Changes to a nanobody against a phage head closure protein

The target was a phage head closure protein from Pedomonas, possibly a single domain of it: MTGAEFLGRMRERVTFEAFTGLDDGLGGVTRGWRRVANGWAAIEMVAVKEETVAQQHARAIRYRLVARKPPGLNPGWRVRWRNRLLGITALADVDGRPELVLLQAREETVS

The starting nanobody, numbered sequentially along the chain like the target, was: EVQLVESGGGLVQAGGSLRLSCVASGIIDSDRRMAWYRQPPGNERDWVATIAGGNKNYADSVKGRFTVSRDNAKNTLYLQMNSLEPEDTATYYCWDSRSEIWGQGTLVTVSS

Backbone model:
Amino acid sequence: MTGAEFLGRMRERVTFEAFTGLDDGLGGVTRGWRRVANGWAAIEMVAVKEETVAQQHARAIRYRLVARKPPGLNPGWRVRWRNRLLGITALADVDGRPELVLLQAREETVS
Amino acid sequence: EVQLVESGGGLVQAGGSLRLSCVASGIIDSDRRMAWYRQPPGNERDWVATIAGGNKNYADSVKGRFTVSRDNAKNTLYLQMNSLEPEDTATYYCWDSRSEIWGQGTLVTVSS
């Protein structure tokens, strides 16, 4: 799929989050995900493990996203989309569109 | 419950090498997203490397010098650090995508 084809499909609102951890002065580390960018993405569900949904495992829903590349993006970030959290598993360039990024991601369990 | 225990940190001279280990209690599978982070003294925790399925990704500052790997039979994540620089001095933390907590960390000090 070309970059032009992805641009016409970037209709899903997403938020990029990065993890920060700061020393709390008590020997612990305060952890938190910060919203670091917002954007529009084309989102496609790619593969679902078809093992029985007898619910023995969290579902391994995987996604492919195309979005404009936020500054500083790295695979340690995650993507918030609607009420889902998507952990980035791979980044790739989009041929001919250096301003875009292809993300492979999987849904993560949020406690 | 998954617990992560880092080890292998220490004092090393610039240009040296060090291998960090992170042992997980629980089953590690090849799809599980795991990562190394580091926190330099007085600074925020920064991402270093991620392994997920067959994909490995690195921060620009460590590309070509650090290698992440895992041994599923030993439930162990590794970080091989070569050509260490004083700027690599930090507490290194292992991270697992299903975990709400971090490990205790292992300190790496690189002397000039």

None of these binders was made or tested, and all structures and binding effects are computed predictions.

N57P+S97Q, applied to the starting nanobody, yielded a much tighter predicted binder. In CDR2, proline kept asparagine's contact with target P75. In CDR3, S97 had only grazed target E108, whereas the longer glutamine hydrogen-bonded to the backbone of target R106. The binder shifted, and its R33 traded a salt bridge with target E108 for contacts with target I88 and R106. Neither change could be credited alone, and both were carried forward.

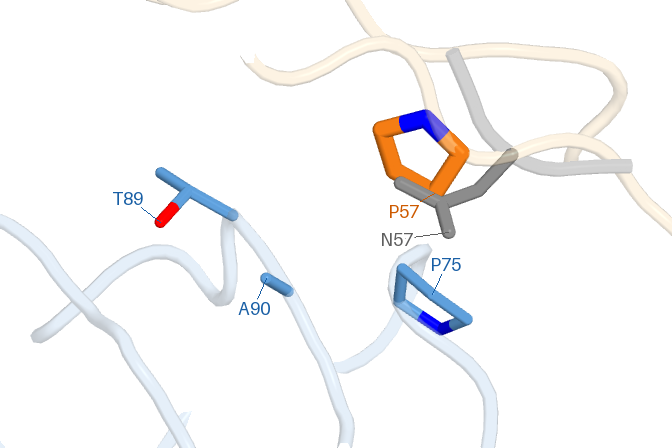
N57P near target P75, T89 and A90, with the old side chain gray, the new one orange and target residues blue. The close-ups each come from a single predicted structure, whose polar contacts are dashed; the text goes by what most predictions agree on, which may be fewer bonds.

In the A52W+N55V+E100Y variant, the predicted interaction with the target was strengthened. In CDR2, A52 had touched only target T89, but tryptophan spread across G87, T89, R106, E107 and E108, while valine kept asparagine's contact with T89. In CDR3, a glutamate that scarcely reached target L85 became a tyrosine that lay against target L22 and R31, hydrogen-bonded to R31 and paired backbones with L22. The binder shifted again, restoring its R33 salt bridge. The broad aromatic rings probably helped by burying more surface. This variant became the current lead.

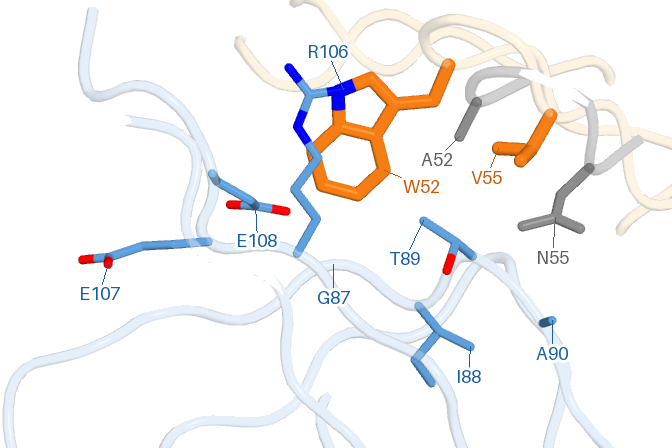
A52W and N55V near target G87, T89, R106, E107 and E108.

The modelled interaction between the target and the W52A+P57N variant suffered greatly, and no reliable binding arrangement emerged. These reversions removed both the tryptophan covering the target's strands around G87 and R106 and the proline resting on target P75, so either might have been responsible.

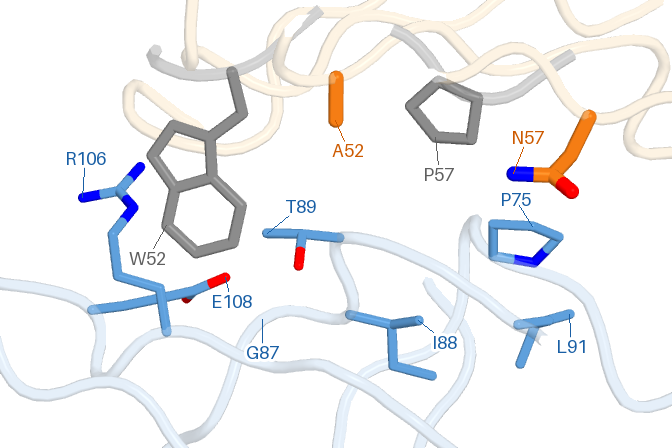
W52A and P57N near target P75, G87, T89, R106 and E108.

For the W52A variant, the predicted affinity declined sharply. Even with P57 retained, the binder could not be placed with confidence. Alanine had served in earlier designs, but the current lead evidently depended on the tryptophan, whose broad contact a methyl group could not replace.

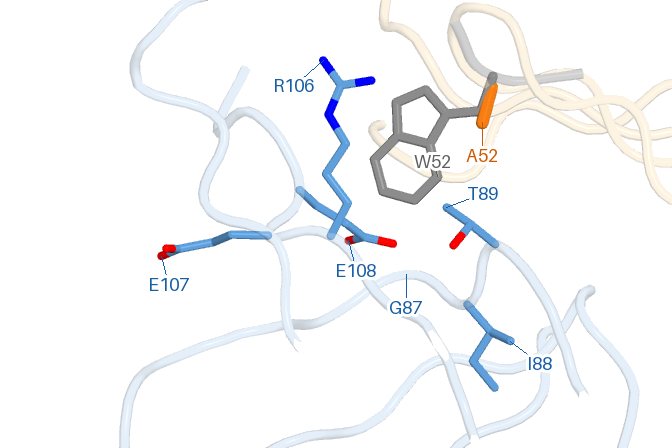
W52A, laid onto the earlier design's pose, near target G87, T89, R106 and E108.

Predicted binding after R98P was far worse than that of the current lead, with no dependable model of the complex. R98, in CDR3, had no steady contact with the target, so lost contacts did not explain the result. Arginine may have contributed indirectly, through its charge or the shape of the loop.

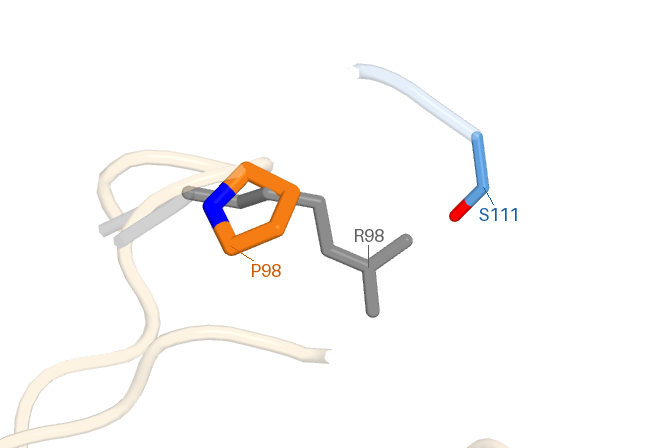
R98P near target S111.

With Q97Y, binding was expected to decrease greatly relative to the current lead, in which Q97 hydrogen-bonded to the backbone of target T109. The variant found no convincing placement. A bulky, rigid ring probably could not present its hydroxyl where the glutamine amide had been.

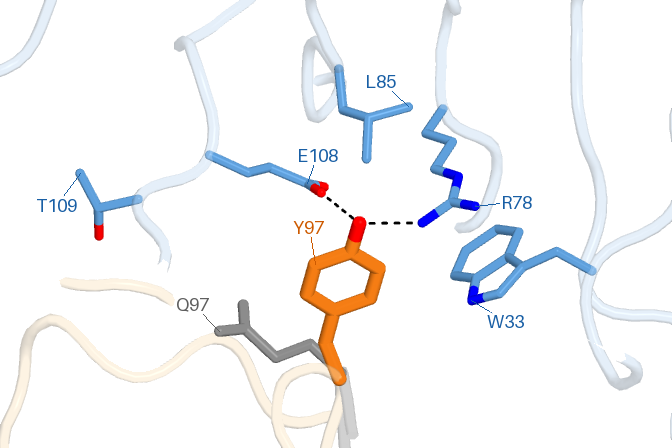
Q97Y near target W33, R78, E108 and T109.

P57Q+Y100D yielded a much looser predicted binder, whose position on the target was uncertain. Glutamine replaced the proline against target P75, and a short, charged aspartate replaced the ring against target L22 and R31. Both changes gave up nonpolar surface, a plausible cost that could not be divided between them.

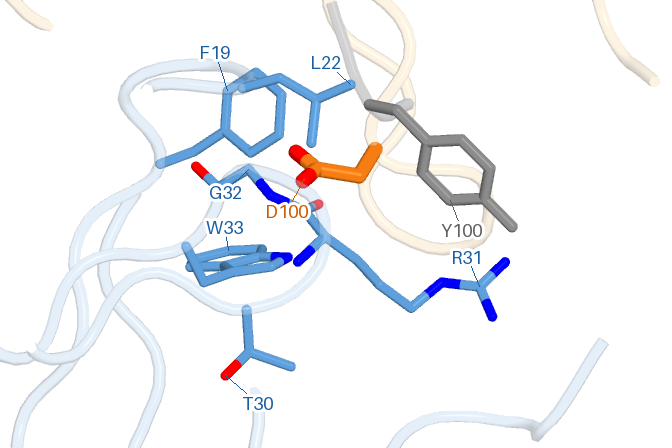
Y100D, laid onto the earlier design's pose, near target F19, L22 and R31.

In the R98N variant, the computed interaction was severely weakened, and no trustworthy complex formed. Asparagine does not restrict the backbone as proline does, so rigidity could not account for both losses at this position. Something about arginine itself seemed to matter, although the contacts did not show what.

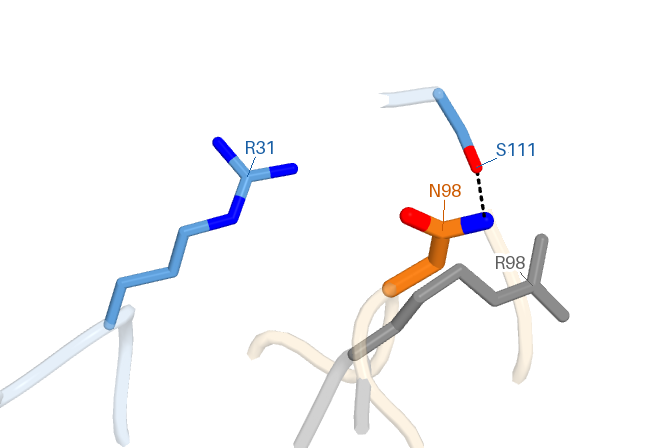
R98N near target R31 and S111.

The predicted interaction between the target and the P57L+R98Q variant suffered. Leucine kept proline's contact with target P75 and also reached T89, while Q98 just brushed target S111. The binder shifted and gained a few contacts, but its R33 lost the salt bridge to target E108 and a hydrogen bond to target W77, and its W52 left target E107. These losses may have outweighed the gains.

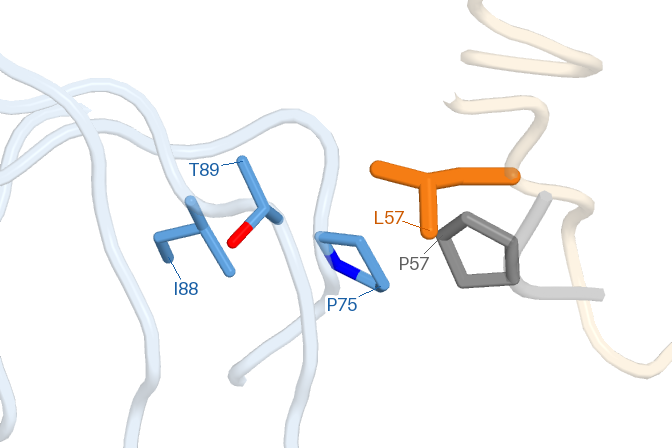
P57L near target P75, I88 and T89.

For the S30P variant, the predicted affinity held steady. Neither serine nor proline made a lasting target contact from this CDR1 position, and the loop apparently tolerated the stiffer backbone. With no advantage, the change was not kept.

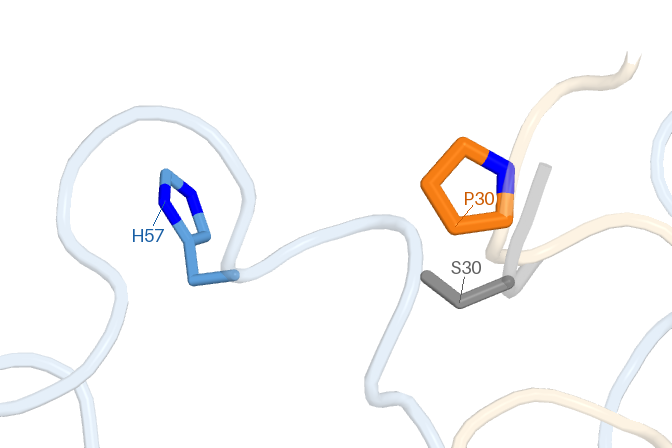
S30P near target H57.

Modelled binding after S30R+R98E was far worse than that of the current lead, and the binder had no well-defined place on the target. Neither original residue had a steady target contact. The charge reversal at position 98 fitted the earlier losses there, although the new arginine in CDR1 could also have contributed.

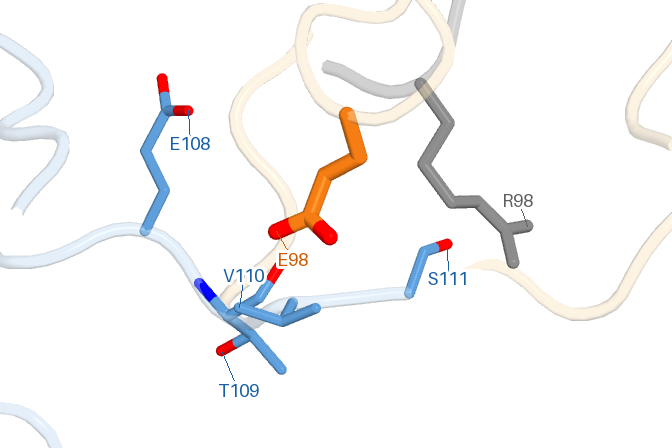
R98E, laid onto the earlier design's pose, near target E108, T109, V110 and S111.

With D31N+R33A+Y100R, binding was expected to fall steeply, and no credible arrangement remained. In CDR1, D31 had formed a salt bridge with target R106, and R33 had bridged to target E108 while hydrogen-bonding to the backbones of target P75 and W77. Asparagine and alanine could form neither salt bridge. Position 100, meanwhile, lost its ring and brought a positive charge toward target R31. Any of these could have been costly.

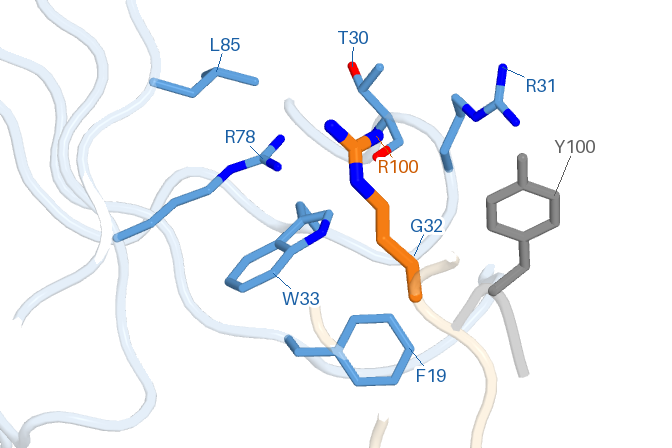
Y100R, laid onto the earlier design's pose, near target F19, R31, W33 and R78.

S30W yielded a much looser predicted binder. Tryptophan reached target H57, where serine had held no contact, and binder framework residues Y37 and W102 picked up target F19 and G21. However, binder R33 lost its hydrogen bond to target P75, and binder Y100 lost those to target L22 and R31. Accommodating a large ring at the edge probably disturbed more valuable interactions.

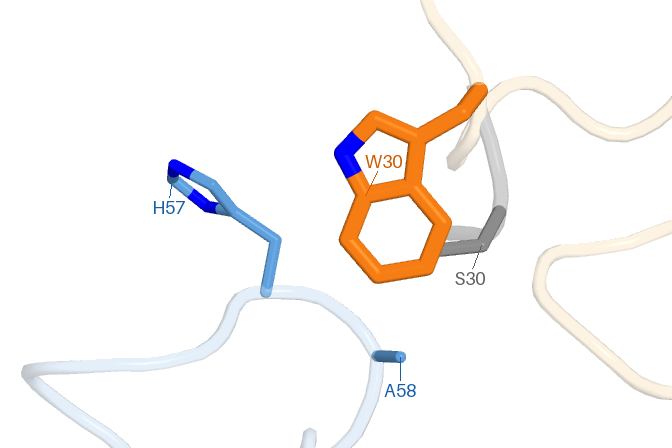
S30W near target H57 and A58.

In the R33Q+S99Y variant, the predicted interaction was greatly weakened, leaving the binding geometry unresolved. Glutamine can donate hydrogen bonds, but lacks arginine's reach and its charge for target E108. In CDR3, tyrosine added bulk where serine had only skimmed target F19 and R31. Their effects could not be separated.

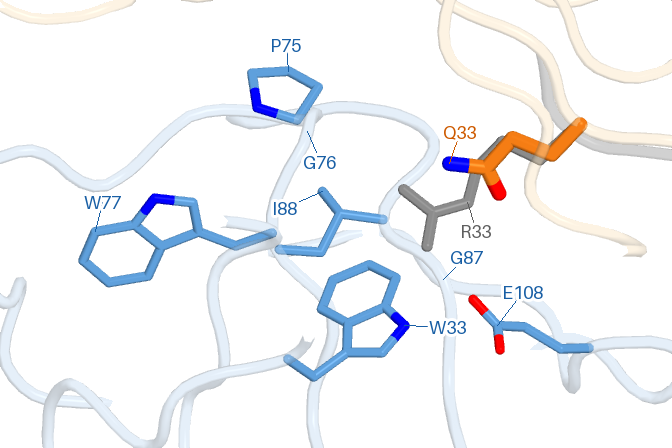
R33Q, laid onto the earlier design's pose, near target P75, G76, W77 and E108.

The computed interaction between the target and the Q97T variant benefited. Threonine kept the hydrogen bond to the backbone of target T109, and binder R32, in CDR1, gained one to the backbone of target S111. Binder D31 lost its salt bridge to target R106, and binder Y100 its hydrogen bond to target R31, so neither seemed essential. The shorter, less flexible side chain may have fitted better against the end of the target chain. This variant became the current lead.

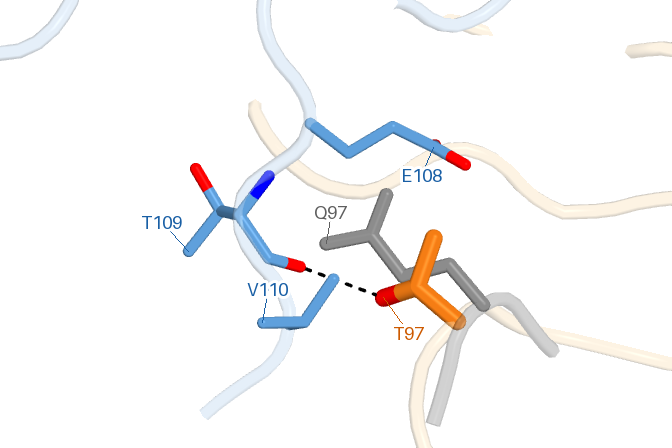
Q97T near target E108, T109 and V110.

For the S30D+R33Y+Y100S variant, the predicted affinity declined steeply, and the complex could not be modelled reliably. Tyrosine could not reproduce R33's salt bridge to target E108 and was ill suited to its hydrogen bonds, now made to the backbones of target P75, G76 and W77. Serine offered target L22 little surface, and aspartate added charge at a position without steady contacts. Once again, R33 had been lost only in company with other changes.

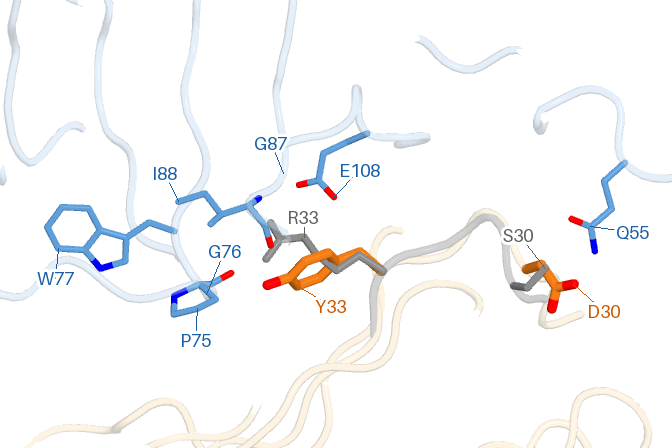
R33Y and S30D, laid onto the earlier design's pose, near target Q55, P75, G76, W77 and E108.

Predicted binding after R32S+T97S+S99A was far worse than that of the current lead. S32 no longer held the backbone of target S111, and S97, despite its hydroxyl, lost the bond to target T109 and only grazed E108 and V110. A99 remained marginal near target F19, as serine had been, and binder R33 lost its bond to target W77. The looser hold on the target's tail was a likely cause.

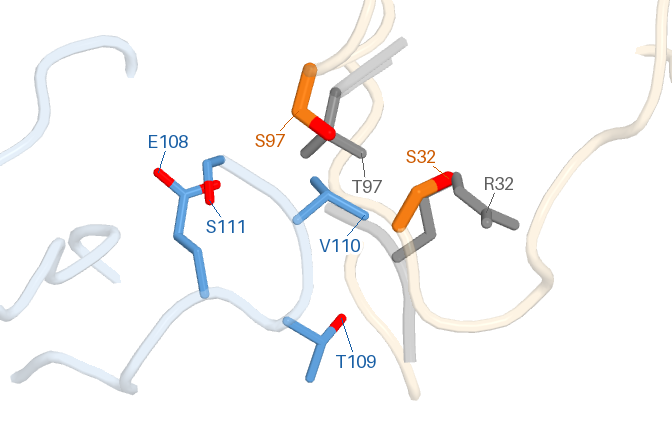
T97S and R32S near target E108, T109, V110 and S111.

With V55A+Y100W, binding was expected to stay level with the current lead. Alanine still touched target T89. Tryptophan preserved the packing and backbone pairing with target L22 and also lay against target R31, while binder D31 regained its salt bridge to target R106. Both positions seemed to accept a similar side chain, unless opposing effects cancelled. The changes were not kept.

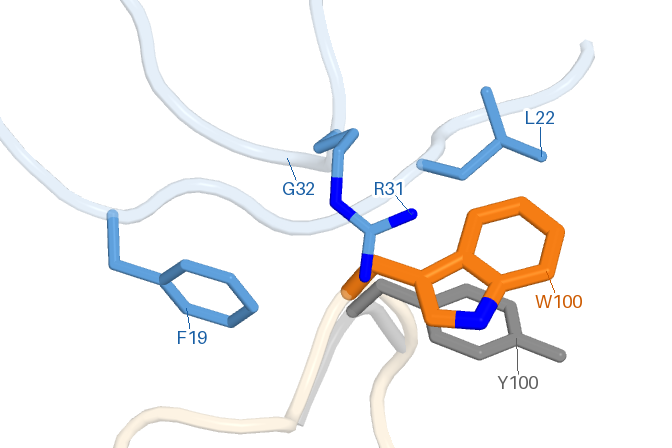
Y100W near target F19, L22, R31 and G32.

V55Q+T97Y yielded a much looser predicted binder that settled into no clear position. A longer, polar side chain replaced the valine against target T89, and a ring replaced the threonine bonded to target T109. Tyrosine at position 97 had already been damaging alone, making it the likelier cause.

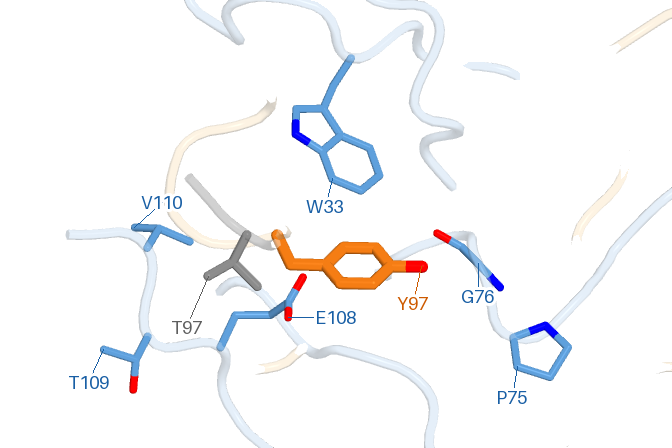
T97Y, laid onto the earlier design's pose, near target W33, E108, T109 and V110.

The best design overall was the Q97T variant, which differed from the start by A52W+N55V+N57P+S97T+E100Y. It had a confidently modelled interface and was predicted to bind far better than the starting nanobody.

Its sequence was: EVQLVESGGGLVQAGGSLRLSCVASGIIDSDRRMAWYRQPPGNERDWVATIWGGVKPYADSVKGRFTVSRDNAKNTLYLQMNSLEPEDTATYYCWDTRSYIWGQGTLVTVSS

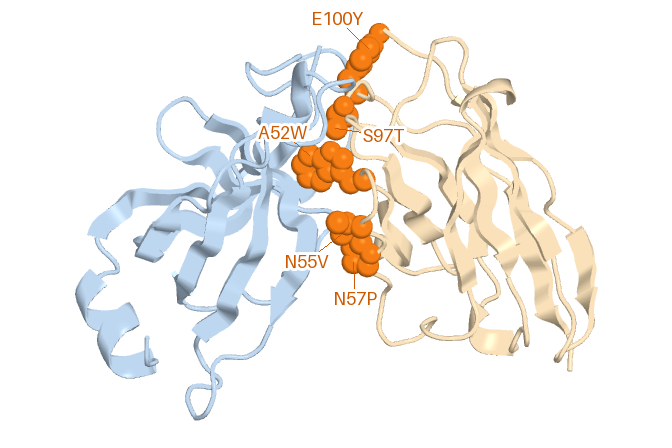
The final complex, with the target pale blue, the binder pale orange and side chains that differ from the start as orange spheres.

For this target, the predictions favored broad aromatic contacts combined with hydrogen bonds to exposed backbone. The clearest support was for tryptophan at binder position 52, across target G87, T89 and R106 to E108, and for the compact, polar threonine at 97, bonded to target T109. Arginine appeared to suit position 33, linking the target's P75 to W77 loop with E108, and position 32, holding target S111, although neither was changed alone.

The better models also had tyrosine or tryptophan at binder position 100 against target L22, valine or alanine at 55 against target T89, and proline at 57 against target P75. Unchanged aromatic residues completed the interface: binder W47 lay on target N74 to G76, binder Y37 bonded to the backbone of target G76, binder W95 covered target F19 and W33, and binder W102 met target F19 and T20.

The predictions argued against shrinking W52 to alanine, or placing tyrosine at 97 or tryptophan at 30. They also favored leaving binder R98 alone, since every variant that replaced it fared worse even though it made no steady contact with the target.